# Reshaping a nanobody against a P-II nitrogen regulator

A glutamine, able both to donate and to accept hydrogen bonds, sat amid the hydrophobic and charged side chains of a helical site on the target, the P-II family nitrogen regulator of Kiloniella laminariae. Nothing here was measured experimentally: all structures and effects on binding were predicted by computation.

Target sequence: MSDKKQPKLVVIITESVIETTLLTDLEVLGVKGFTISDVRGRGHRGTRAGEWGIDGNIRIEIVCGESLSDQILAFLEQKYYDNYAMITYCSDVSVIRPEKFLG

Starting nanobody: QVQLQESGGGLVQPGGSLRLSCAASGSFFINLVSGWYRQTPGNQRELVATITDDGITFYADSLKGRFTISRENAENTVYLQMNSLKPEDTAIYYCKYVIKPRSGPLASYWGQGTQVTVSS

In silico complex, binder last:
């Protein structure tokens, strides 16, 4: 696995109610593009996040470089993870024309 | 292991200023995001400000313009400059670092808290 110029897929699954605030923050962090879908599921994370599915959930997918992916994950841990139902994960991906996603 | 030490709290009159510091000790790879929180008795912790490793800042709306977060990467230290202090700013202030270790998952660390009291 190469550390250099490796595209990442960041997936965020969380409560629909925070969509607007979360997307605004992600744009400030430098996220240029993403895909959102409505999803159903259950998470057990967070003491305040007891009711997945009541008002709906979203899945946000972001293809970006490793530096931005690390920033997104750390930022979510800092601002969101203690207060909202949220699952995030990051994986290596191959994309066509990766330069447009790496910076 | 990471230890965070806050300093700079204390008693101050309304309208005054304080500068909080949060220094990390230990050997770590990358401090990705740091922040300040505050807590009053009987309430949940409230995010005050956040700063990323490349200097992007976020502030709670109620604090706009009065507080400034900054970081000194060479010293692993994060600061909160608090100006125009009001009695409602009285709280225990905590810092939090989120770091990327050399291997393994991201980890977060909290300071012990420093008391800020604003009284006339």

That glutamine, target Q78, initially met binder V33, Y37, T50, K96 and V98. In the binder's CDR2 loop, F58 lay against target D25, V28, L29 and F75, while K100 in CDR3 formed salt bridges with target E66 and D70. Each variant was made from, and compared with, the parent sequence, meaning the best design up to that point.

## L32→Y/F58→W

L32→Y/F58→W came out far behind in the prediction. Binder L32 in CDR1 had rested on target D70 and A74, and binder F58 had covered the largely hydrophobic patch around target L29 and F75. The variant could not be placed reliably on the target. Both substitutions added bulk at occupied sites, so crowding was plausible, though neither could be blamed alone.

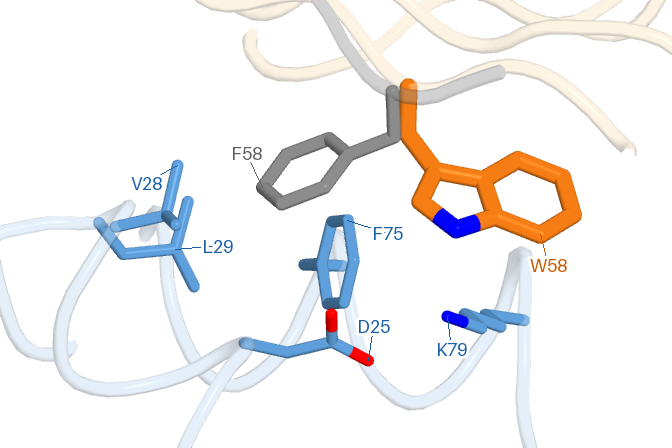
Binder F58→W beside target D25, V28, L29, F75 and K79, with the old side chain gray, the new one orange and target residues blue. Only one of the repeated predictions is pictured each time, with dashes for its possible hydrogen bonds; the text follows the consensus of the predictions, so the two can differ.

## F28→I/T57→A

Predicted affinity fell sharply with F28→I/T57→A. Neither binder F28 in CDR1 nor T57 in CDR2 had touched the target consistently, and the variant had no dependable bound arrangement. The contacts did not explain the loss.

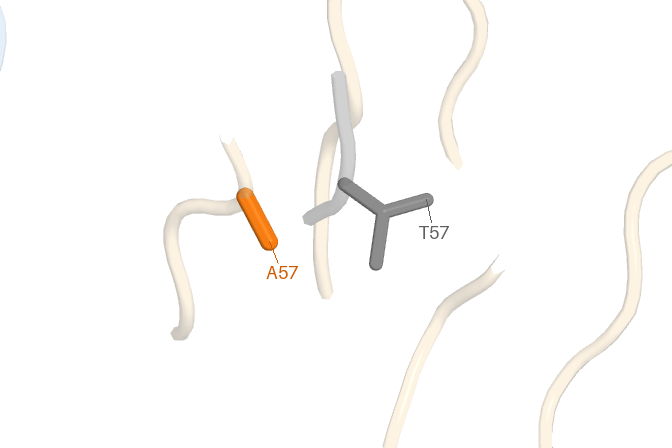
Binder T57→A, with no target residue near enough to draw.

## D53→L/D54→A

D53→L/D54→A was predicted to improve binding and became the parent sequence. In CDR2, binder D53 had hydrogen-bonded to target Q71, which binder D54 only grazed. Afterwards, L53 lay against Q71 and A54 made a backbone hydrogen bond with it, although binder K96 lost its salt bridge to target D82.

Glutamine has methylene groups as well as a polar tip, so it can suit a nonpolar neighbor. Leucine may have covered it without the cost of stripping water from a charged aspartate.

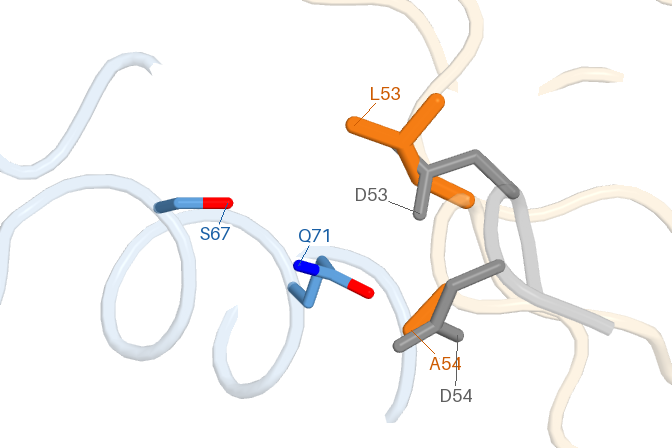
Binder D53→L/D54→A near target S67 and Q71.

## V98→I/L106→F

With V98→I/L106→F in CDR3, predicted affinity rose, and both substitutions were carried forward. Binder I98 kept valine's contacts with target A74 and E77 and also reached Q78. Where binder L106 had met only target L73, F106 spread across D70, L73 and A74.

Elsewhere, binder L47 and T50 gained contacts with target Q78, and binder L53 made a backbone hydrogen bond with target Q71. Binder Y37 lost its bond to the Q78 backbone, and binder K96 lost a salt bridge with target E77. Broader coverage of the helix may have outweighed those losses.

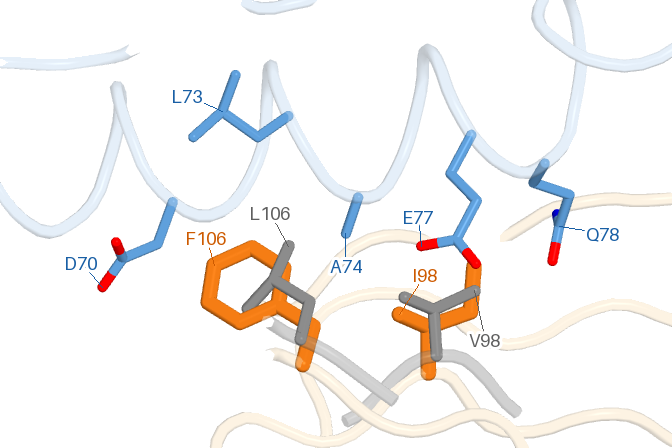
Binder V98→I/L106→F against target D70, L73, A74, E77 and Q78.

## L32→S/G35→R

The CDR1 pair L32→S/G35→R was predicted to impair binding severely. Binder L32 had covered target D70 and A74, while binder G35 just brushed target Q78. No trustworthy complex emerged. Serine may have removed useful nonpolar surface, or arginine may have found too little room where glycine had been.

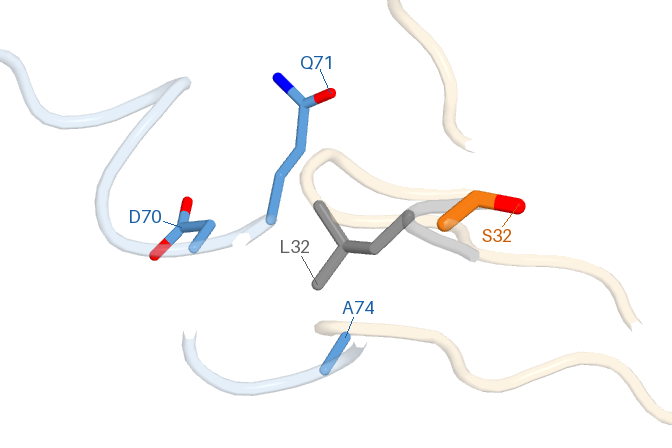
Binder L32→S, overlaid on the parent's pose, near target D70, Q71 and A74.

## S34→K/I56→D

S34→K/I56→D also finished far behind in the prediction. Binder S34 in CDR1 had skimmed target Q78, and binder I56 in CDR2 had leaned on target V28. The variant's placement was too uncertain to give new contacts. A carboxylate would be a poor partner for valine, though the long, charged lysine could also have been responsible.

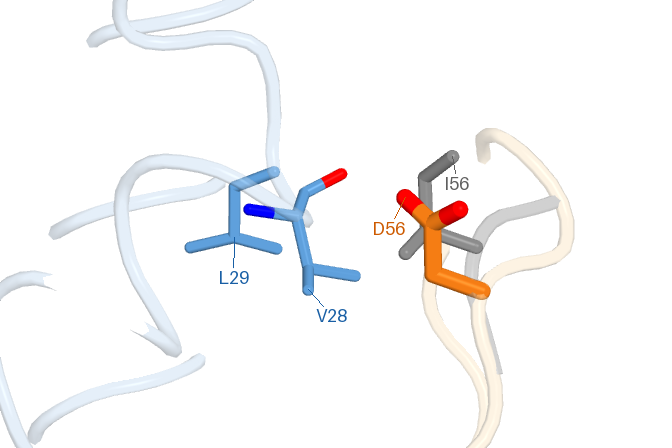
Binder I56→D beside target V28 and L29.

## G35→L/L53→I

G35→L/L53→I brought a large fall in predicted affinity. Binder L35 pressed against target Q78, which glycine had hardly reached. Binder I53 still touched target Q71, but without leucine's backbone hydrogen bond. Binder L32 also lost target A74, binder V33 lost target F75, and binder T50 lost its hydrogen bond to Q78. A side chain at position 35 may have won its own contact by displacing its neighbors.

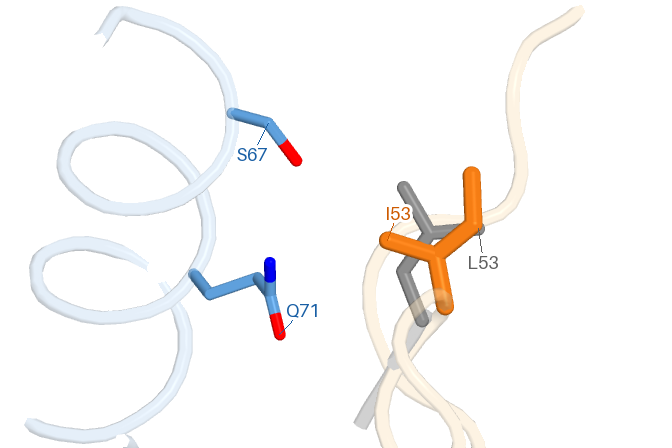
Binder L53→I near target S67 and Q71.

## I56→L/F106→Y

The prediction put I56→L/F106→Y far behind the parent sequence. Binder residue 56 shifted from target V28 to L29. Binder Y106 gained a hydrogen bond to target D70 and still lay against D70 and L73, but no longer against A74. A hydroxyl must give up water to bond at an interface, so the new bond may have earned little, while either packing change could have been costly.

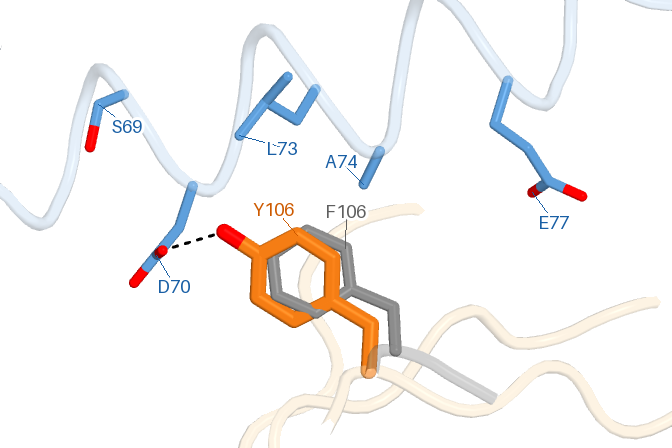
Binder F106→Y among target S69, D70, L73, A74 and E77.

## G35→T/I98→L

G35→T/I98→L was predicted to impair binding greatly. Both binder positions had bordered target Q78, with G35 scarcely touching it and I98 also covering target A74 and E77. The variant had no reliable binding geometry. Adding a side chain at one position and moving a branch at the other may have disturbed the fit around the glutamine.

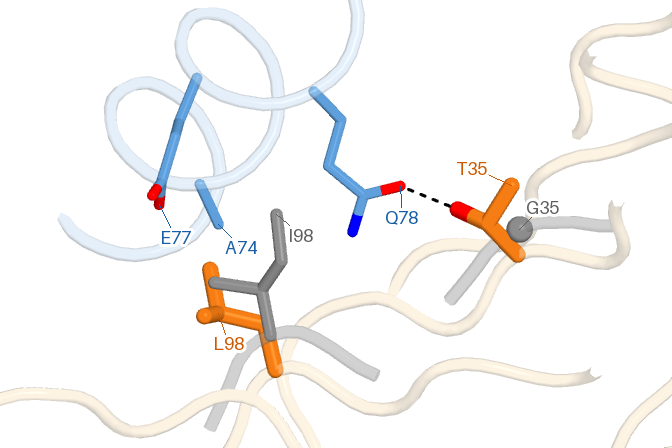
Binder G35→T/I98→L near target A74, E77 and Q78.

## S34→P/I56→T

Predicted affinity held about level with S34→P/I56→T, so the parent sequence stayed. Binder P34 remained at the fringe of target Q78, and binder T56 preserved the contact with target V28, perhaps because threonine branches as isoleucine does. Binder V33 and Y37 gained hydrogen bonds with Q78 while T50 lost its own, a rearrangement without evident net benefit.

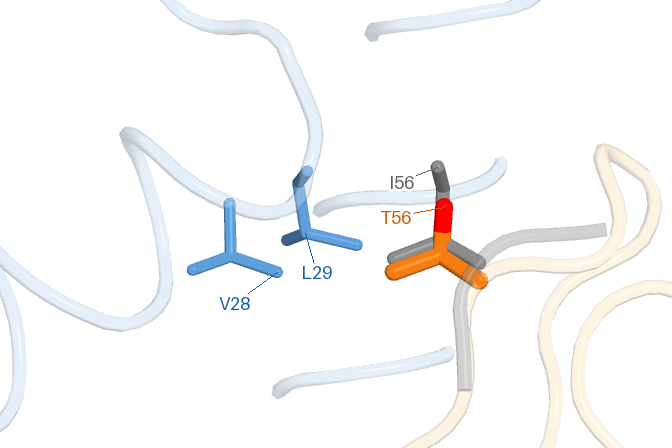
Binder I56→T beside target V28 and L29.

## V33→F/T52→D

For V33→F/T52→D, predicted affinity dropped steeply. Binder V33 in CDR1 had nestled among target A74, F75 and Q78, while binder T52 in CDR2 lightly touched target L29 and Q71. No convincing complex was found. The ring may have overfilled valine's space, or aspartate may have brought a charge too near the target leucine.

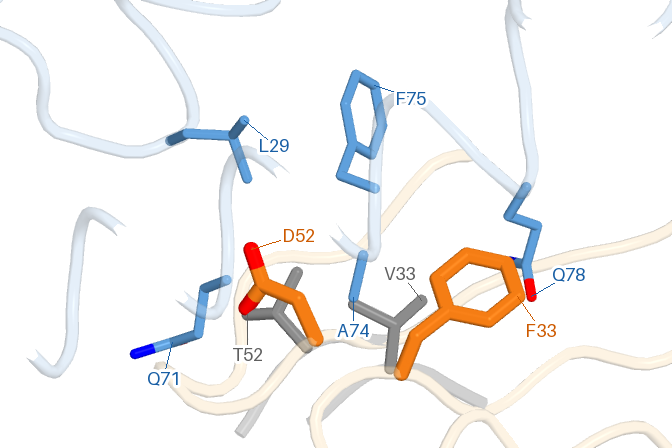
Binder V33→F/T52→D, overlaid on the parent's pose, with target L29, Q71, A74, F75 and Q78.

## T57→A/I98→T

T57→A/I98→T came out ahead in the prediction and became the parent sequence. Binder residue 57 had no consistent target contact before or after. Binder T98 still rested on target A74, but formed hydrogen bonds with E77 and Q78, which isoleucine had merely lain against. Binder V33, G35 and Y37 gained backbone-mediated hydrogen bonds with Q78, while L47 and T50 lost their contacts with it.

Threonine offers both a methyl and a hydroxyl, a plausible match for this partly polar surface, although its effect was not isolated. The result also showed that T57→A, earlier part of a losing pair, could be tolerated.

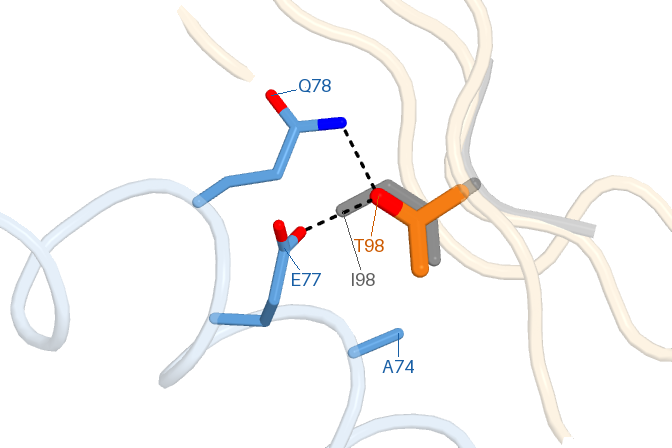
Binder I98→T against target A74, E77 and Q78.

## S34→P/F106→I

A large loss of predicted affinity followed S34→P/F106→I. Binder P34, like serine, only grazed target Q78, and binder I106, like phenylalanine, met target D70 and L73. Binder T50 gained target F75, but binder G35 and A54 lost their backbone hydrogen bonds to target Q78 and Q71, and binder I56 lost target L29. Since proline had been tolerated in another pairing, removal of the broad aromatic ring was the likelier cause.

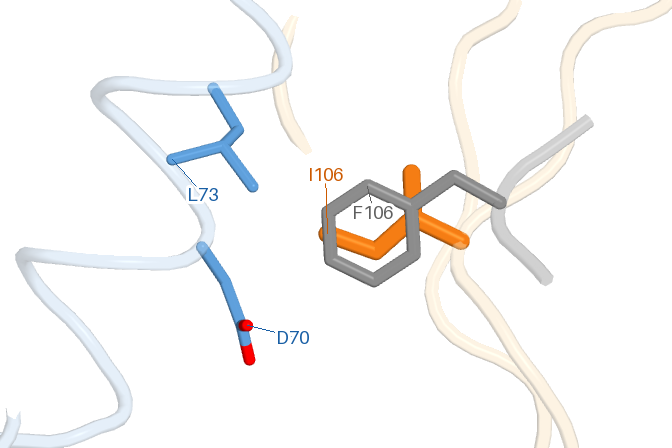
Binder F106→I beside target D70 and L73.

## F28→S/G55→E

F28→S/G55→E left predicted binding essentially unchanged and was not kept. Neither binder position, 28 in CDR1 or 55 in CDR2, engaged the target steadily before or after. That probably explained why losing a ring and adding a charge mattered so little.

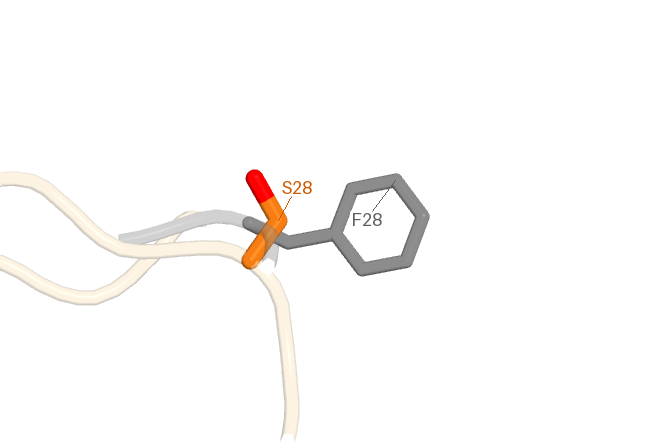
Binder F28→S, with no target residue within drawing distance.

## F28→S/P105→R

F28→S/P105→R roughly tied with the parent sequence in the prediction and was set aside. Binder residues 28 and 105 formed no lasting target contacts in either design. Position 105 in CDR3 thus appeared permissive, despite lying next to binder F106.

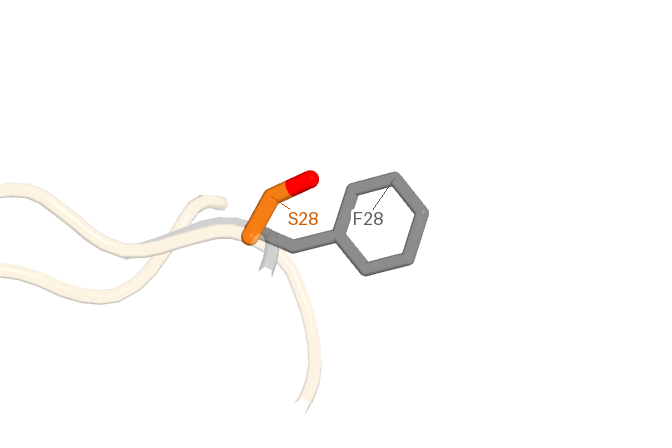
Binder F28→S in this variant, with no target residue close enough to show.

## S34→A/A54→D

S34→A/A54→D made no clear difference to predicted affinity, and the parent sequence was retained. Binder residue 34 stayed marginal to target Q78. Binder D54 kept alanine's backbone hydrogen bond to target Q71 and added a side-chain bond. Tolerance of the restored aspartate suggested, without proving it, that the earlier CDR2 gain owed more to L53.

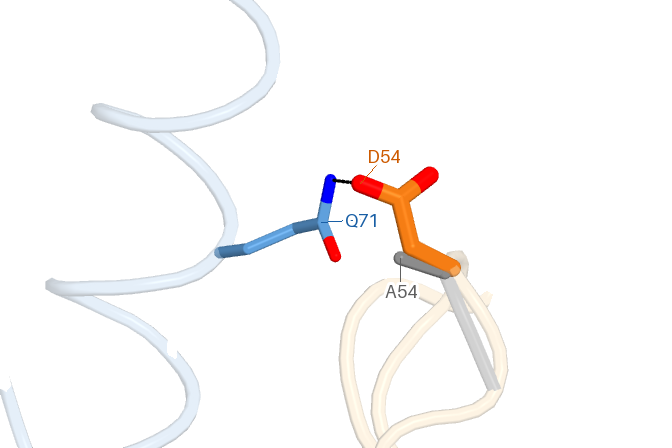
Binder A54→D beside target Q71.

## D53→L/D54→A/T57→A/V98→T/L106→F

The best design combined D53→L/D54→A/T57→A/V98→T/L106→F, having reached T98 by way of isoleucine. It came out far ahead of the starting nanobody in the prediction, with a confidently modelled interface.

Final sequence: QVQLQESGGGLVQPGGSLRLSCAASGSFFINLVSGWYRQTPGNQRELVATITLAGIAFYADSLKGRFTISRENAENTVYLQMNSLKPEDTAIYYCKYTIKPRSGPFASYWGQGTQVTVSS

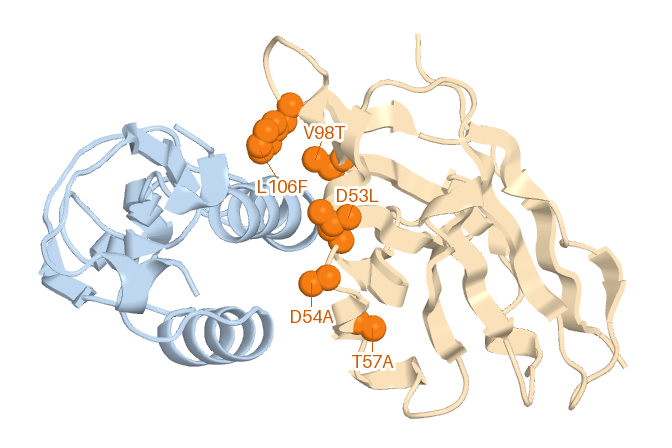
The final complex, with the target pale blue, the binder pale orange and side chains that differ from the start as orange spheres.

## What this target wants from a binder

The predictions favored hydrogen bonds around target Q78, made by binder V33, G35, Y37, K96 and T98. Compact residues appeared to suit this center: valine at 33, glycine at 35 and threonine at 98, which also bonded to target E77.

Around it, the favored design used nonpolar side chains: binder L32 on target D70 and A74, binder L53 on target Q71, binder I56 and F58 on target V28 and L29, and the ring of binder F106 on target D70 and L73. Binder K96 and K100 supplied positive charge for target E77, E66 and D70, though neither lysine was varied.

The predictions disfavored variants with larger residues at binder positions 33, 35 or 58, tyrosine or serine at 32, aspartate or leucine at 56, or tyrosine or isoleucine at 106. Each came with another substitution, so these warnings remained tentative. Overall, the predictions argued against buying a new contact at the expense of the packing and hydrogen bonds around it.